Designing a minibinder against a peptidase MA-like domain

The surface that the binder covers on this target, a peptidase MA-like domain-containing protein from Betaproteobacteria, takes in a strand, its flanking loops and several helices. The binder is an 87-residue miniprotein.

Target sequence: MIYATRPFGEPKAKPVLVYFSRPDGFGPFKLNAFGSTQFIGPRTCVMIGPAGQSIDVVAHELMHAEIHERAGFWSRFVKIPTWFDEGLAMQVDFRPKYLLAAEDAHGLDEVRHLTSFSSFFSGGEQVIISHYAKARVLVANWVERVGKASVYQQLHQLRDGQSFAEAIE

Starting binder sequence: RPPFFDFVVPDPKDPKKKIVVRMPVLKDGPEDPDEAEDQAKALLEAIKEIGGLDAFVAAFAGQPGFTPPTPDEKKAIRARLDKLEKR

Folding the sequences together gives this model.
């Protein structure tokens, strides 16, 4: 069971899980080969492509759904910077290419400027891999500071009207 | 343009009537910066077309999984809607 290990407590989100064998070009769901979390009105769907049938990819996408559930839809849209959203999803995603070596753990604070989707996902593949890897470390440091048992409560504070700086930083 | 779905929801001006709202599909990880901007714009346009944020919230209030925005979120959304009108 993908949720047998629960680093931050029991999940609340119940997204629809959809597998696509051919993600290219069909209908309104243009998907990459791995996975994505999509919001269709008030519903959350975790879409898994033929390359994304792994615990790491599925867990990553399910964490996006959990962030939406805990912080609320609107916080994702106007409060939560992309580096934090992706960095938190990386806490349950252990694919080797995103694991940052200690000698490369510099410039982490620069990732905090990647607040929009467009800024985080700009650059070539290797730049984007670097963004994920650094965001992973930055958020892991935050998780250690607040404690795993408090992560979802901190997200809930955004839903209660606190700014990202007040609730998370 | 992002994909969309049409939702049939209560008319916020007259709950006995139904209207159609075209909602964009929002990816949490778009493939490039232009897709990310298009998704944000499409959501803001859907809010504008239904008659503003309060109308949008009223129309979707009965939908499972929907939560209304907090006062600070409303302020941020309205500021972004104002910027959209200047484009």

All structures and binding outcomes here are computed estimates, and none has been measured. Each round is made from, and compared with, the working design, meaning the best so far. Replacements always refer to the binder.

Does F7I/L44Q/E73Q weaken the predicted interaction with the target?

Result: Yes, greatly, and the starting design stays. The binder's strand residue F7 lies against target I40, G41 and P42, while in its helices L44 meets target F77 and E73 forms a salt bridge with target K79. The variant cannot be placed reliably. Losing an aromatic ring, a hydrophobic side chain or a charge could each contribute.

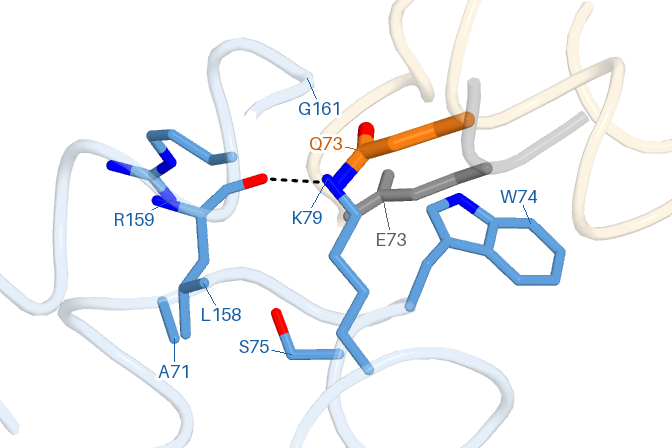
E73Q is shown near target W74, S75 and K79, with the old side chain gray, the new one orange and target residues blue. The close-ups each come from a single predicted structure, whose polar contacts are dashed; a bond that most other predictions lack is treated as absent in the text.

Is P24D/P33E/P68S likely to be harmful to binding?

Result: Yes, it is predicted to be very harmful, and is dropped. Binder P33, in the first helix, rests on target S118 and S122, whereas P24 and P68 only graze target F39 and W74. No dependable complex emerges for the variant. Proline restricts the backbone, so these replacements may cost shape as well as contact.

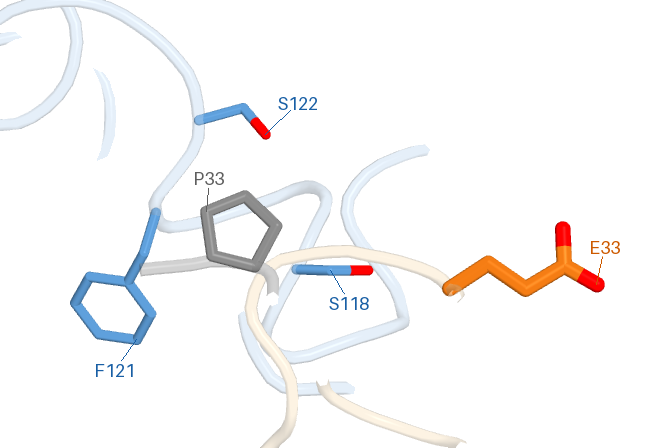
P33E is shown by target S118, F121 and S122, with the variant laid onto the earlier design's pose.

Which way, if either, does predicted binding move with F4H/F5G/A36Y?

Result: There is no clear change, so the working design stands. Binder position 4 makes no lasting contact either way. G5 gives up the phenylalanine's contact with target F29 and only brushes I40, while Y36 meets target F117 as alanine did. Binder F7 and A40 gain contacts with target R43 and F77, so gains may offset losses.

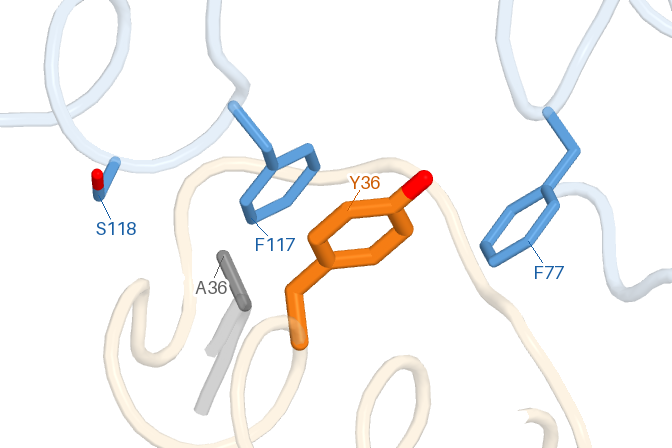
A36Y is shown with target F77, F117 and S118.

Does L26N/I77W weaken the modelled interaction?

Result: Yes, severely, and it is set aside. The binder's loop residue L26 pairs its backbone with target F39 and nestles against F39 and F73. Its I77, in the third helix, touches target W74. The variant's position is uncertain, but asparagine is plausibly too polar for the first site, and tryptophan too bulky for the second.

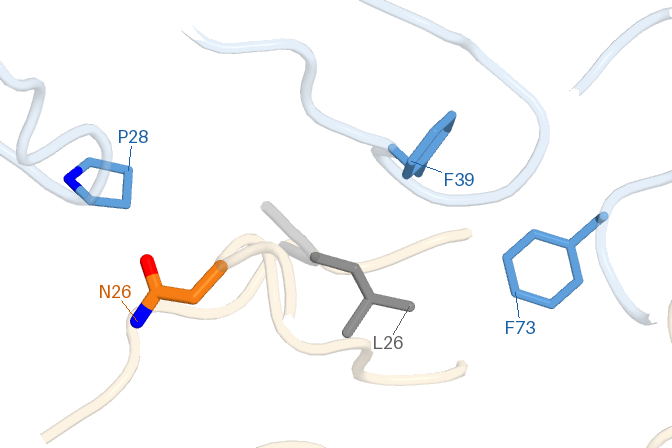
L26N is shown with target P28, F39 and F73, the variant laid onto the earlier design's pose.

Is P33D/A36N likely to harm binding?

Result: Yes, the prediction is worse, and the starting design remains. Both first-helix positions lose their hold, 33 on target S118 and S122, and 36 on target F117. Binder P30 also leaves F117, and binder E73 loses its salt bridge to target K79. Small nonpolar side chains may sit here more easily than polar ones that prefer water.

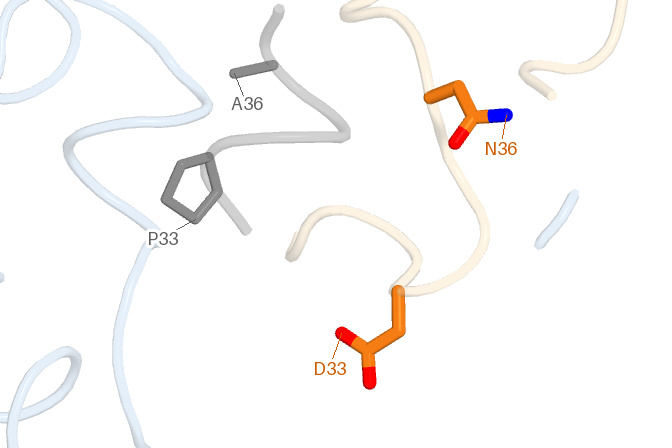
P33D/A36N is shown with the old binder laid onto the new pose, with no target residue close enough to be drawn.

For D28Q/P64L, what is the direction of any predicted change in binding?

Result: Downward, so it is not kept. The binder's loop residue D28 makes a backbone hydrogen bond with target T37, a hydrogen bond with H64 and a salt bridge with R76, though it lies near the target's acidic D85 and E86. Q28 retains none of those bonds, perhaps because it is too long. Binder position 64 merely trades a glancing contact with target P42 for one with R43.

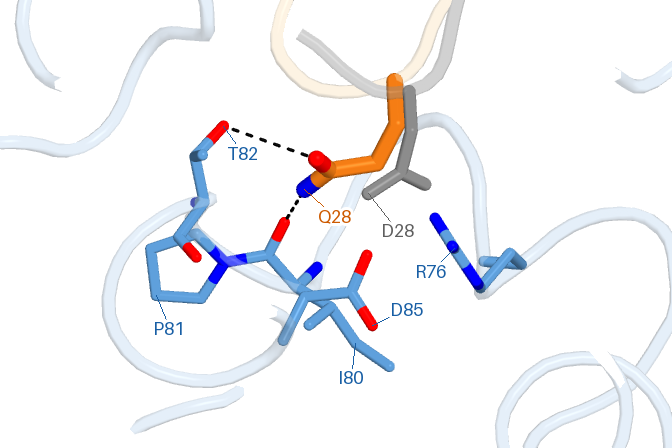
D28Q is shown near target R76, T82 and D85, with the old binder laid onto the new pose.

Does M23T/K27R weaken the predicted interaction?

Result: Yes, it does, and it is discarded. Binder M23, on the second strand, skims target G41. Binder K27 hydrogen-bonds to the backbone of target K30 and leans on Q38. The variant has no trustworthy placement, and since arginine preserves the charge and M23 touches so little, the contacts offer no clear explanation.

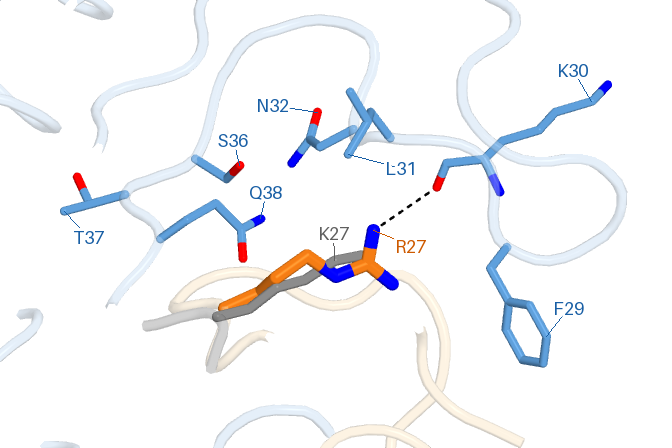
K27R is shown among target K30, L31, T37 and Q38.

Is D28S/G29N likely to be harmful to binding?

Result: No, it is predicted to be beneficial, and becomes the working design. Binder S28 keeps the backbone pairing with target T37 and hydrogen-bonds to target E61, while the salt bridge to R76 goes. Binder N29 reaches target S36, where glycine had no lasting contact. A small, neutral hydroxyl probably suits these acidic surroundings better than a carboxylate, though either replacement may be responsible.

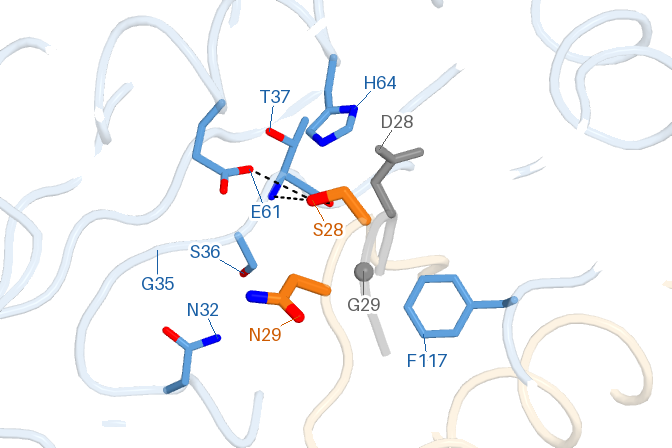
D28S/G29N is shown with target S36, T37, E61 and H64.

In which direction, if any, does K27L/S28D move predicted binding?

Result: Downward, and the working design keeps K27 and S28. Binder L27 still touches target Q38. Binder D28 hydrogen-bonds to target H64, but replaces serine's bond to E61 with a negative charge near both E61 and E86. Repulsion is a reasonable inference, although the leucine may share the blame.

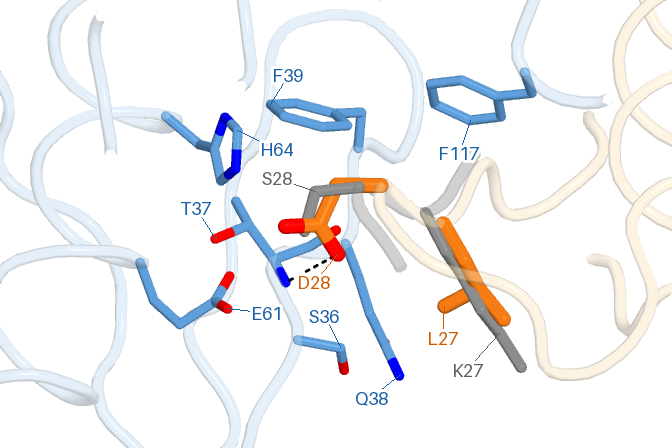
K27L/S28D is shown with target T37, Q38, E61 and H64.

Does A40E/Q63E weaken the modelled interaction?

Result: No, the predicted interaction tightens, and both replacements carry forward. In the binder's first helix, E40 lies against target F77 as alanine did, presumably through its methylene groups. In a binder loop, E63 forms a salt bridge with target R43, where glutamine had no regular partner. Binder T67 also gains a hydrogen bond to target R159. The new charge pair is an appealing explanation, but is not tested alone.

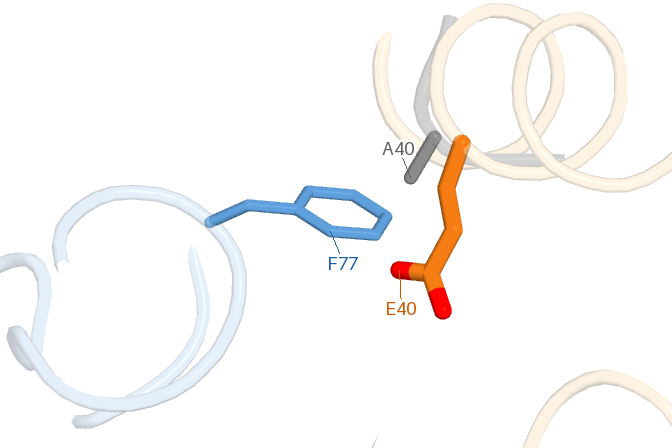
A40E is shown beside target F77.

Is F5H/Q39Y/R80M likely to harm binding?

Result: No, it is expected to help, and all three join the working design. Binder H5 stays on target I40 but leaves F29. Binder Y39 reaches target F77, which glutamine did not, and binder position 80 shifts from target V78 to F77 on becoming methionine. An aromatic ring and a flexible nonpolar chain plausibly cover that phenylalanine well, though the credit cannot be divided.

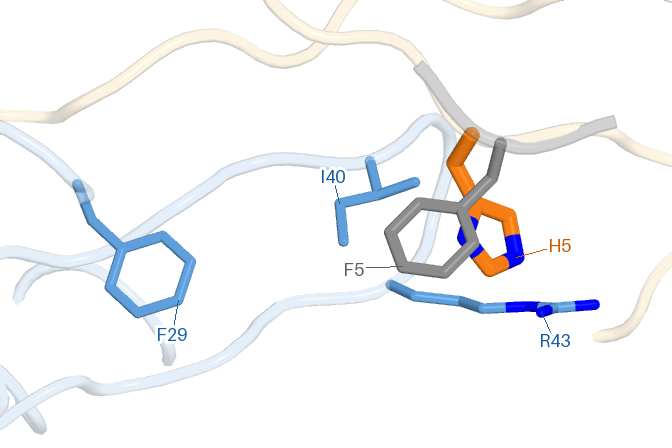
F5H is shown with target F29, I40 and R43.

For T70A/I77V, which way does predicted binding go, if it moves at all?

Result: Upward, and this becomes the working design. In the binder loop, A70 only brushes target R159 and G161, which threonine contacted more fully. Binder V77 keeps target W74 and exchanges V78 for F77, while binder A76 picks up V78. Smaller side chains may let the third helix settle more comfortably, but the contacts do not show which replacement matters.

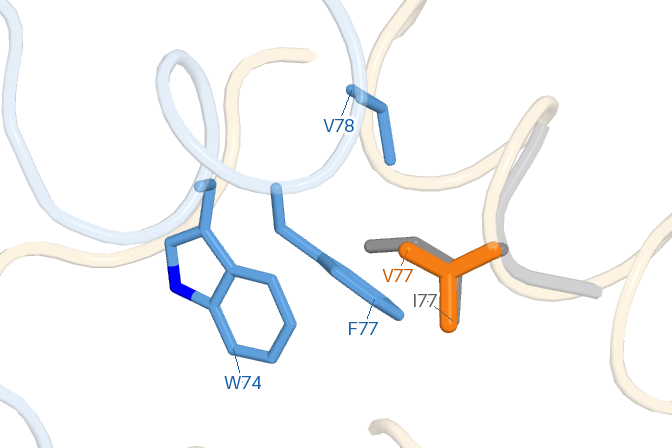
I77V is shown with target W74, F77 and V78.

Does K27P/S28D/V57T weaken the predicted interaction?

Result: Yes, sharply, so it is left behind. Binder K27 now hydrogen-bonds to the backbone of target F29 and K30, and proline loses that attachment. Binder D28 again puts a negative charge near target E61 and E86, while binder T57 loses valine's faint contact with target W74. The loop replacements are the likelier causes, given what they disturb.

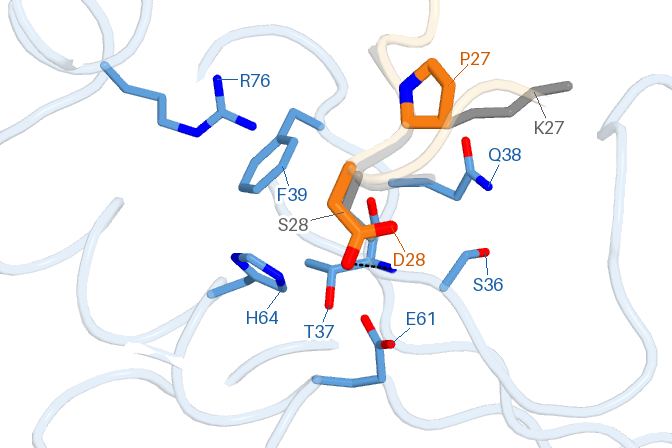
K27P/S28D is shown with target T37, Q38, E61 and H64.

Is E73R/V77R likely to be harmful to binding?

Result: Yes, a large loss is predicted, and the working design is unchanged. Binder E73 bonds to target S75 and pairs with K79, while binder V77 fits against target W74 and F77. The variant cannot be positioned with confidence. Arginine at 73 would confront a like charge, and at 77 would bring a long, charged chain into an aromatic patch.

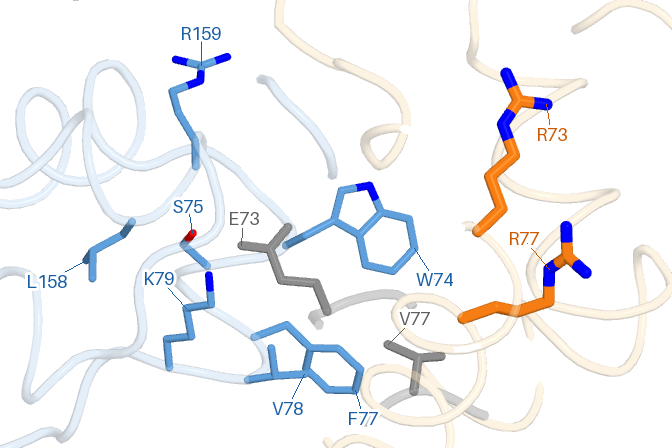
E73R/V77R is shown near target W74, S75, F77 and K79, with the variant laid onto the earlier design's pose.

What direction does any predicted change take with S28M/N29Y/E31R?

Result: Steeply downward, and none is kept. Binder M28 retains the backbone pairing with target T37 but loses the hydrogen bond to E61. Binder Y29 reaches target Y132 yet gives up asparagine's hydrogen bonds to G35 and S36. Binder R31 stays by target K30, now with the same charge, and leaves L31. Extra bulk seems a poor substitute for this loop's polar bonds.

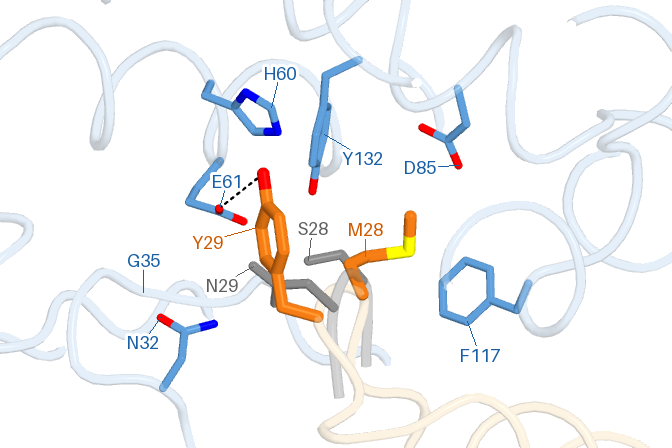
S28M/N29Y is shown with target G35, E61, D85 and Y132.

Does E31D/P33D weaken the modelled interaction?

Result: Yes, and it is not adopted. Binder E31 lies along target K30 and L31, whereas the shorter aspartate scarcely reaches K30. Binder D33 only skims target S118, where proline rested. Binder S28 and N29 also lose side contacts with target F39 and S36, suggesting that the neighbouring loop loosens.

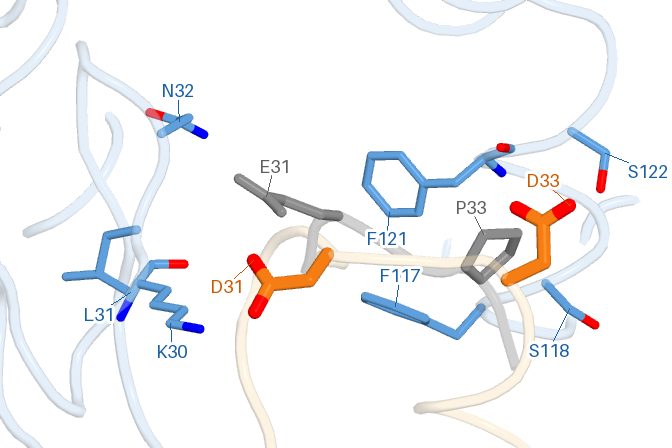
E31D/P33D is shown with target K30, L31, S118 and F121.

Is P24A/E40D/F66V likely to harm binding?

Result: Yes, it is predicted to do great harm, and is dropped. Binder F66 spans target P42, F73 and W74, binder E40 meets target F77, and binder P24 lightly touches target F39. The variant yields no reliable arrangement. Valine probably cannot cover what the ring does, aspartate is shorter and less suited to a helix than glutamate, and alanine lacks proline's rigidity.

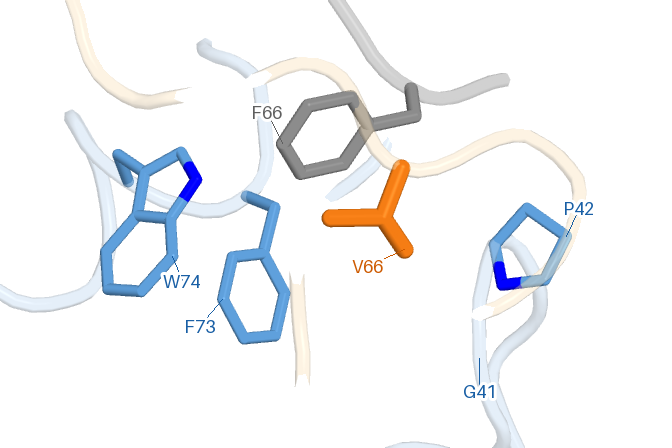
F66V is shown with target G41, P42, F73 and W74.

The best design overall is the one reached with T70A/I77V. It carries F5H/D28S/G29N/Q39Y/A40E/Q63E/T70A/I77V/R80M, has a confidently modelled interface and is predicted to bind far better than the start.

Final binder sequence: RPPFHDFVVPDPKDPKKKIVVRMPVLKSNPEDPDEAEDYEKALLEAIKEIGGLDAFVAAFAGEPGFTPPAPDEKKAVRAMLDKLEKR

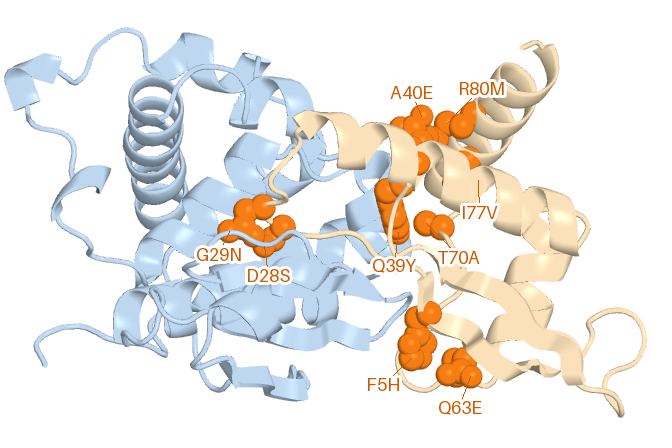
The whole final complex is shown with the target pale blue, the binder pale orange and side chains that differ from the start as orange spheres.

What does this target want from a binder? Bearing in mind that every replacement came with others, the predictions favor nonpolar cover for target F73, W74 and F77. Binder L43, L44, I47, L53, F56 and F66 supply much of it, joined by an aromatic at 39, methionine at 80 and a compact hydrophobic residue at 77.

Along the target's strand, they favor a binder loop that pairs its backbone with T37 and F39. It carries leucine at 26, lysine at 27, a small neutral hydrogen-bond donor at 28 for target E61, and asparagine at 29 for target G35 and S36. Acidic side chains suit binder positions 63 and 73, opposite target R43 and K79.

The predictions disfavor negative charge or long side chains at binder position 28, acids in place of P33, bulk at 77 and loss of the charge at 73. They also caution against stripping hydrophobic surface from L26, L44 or F66.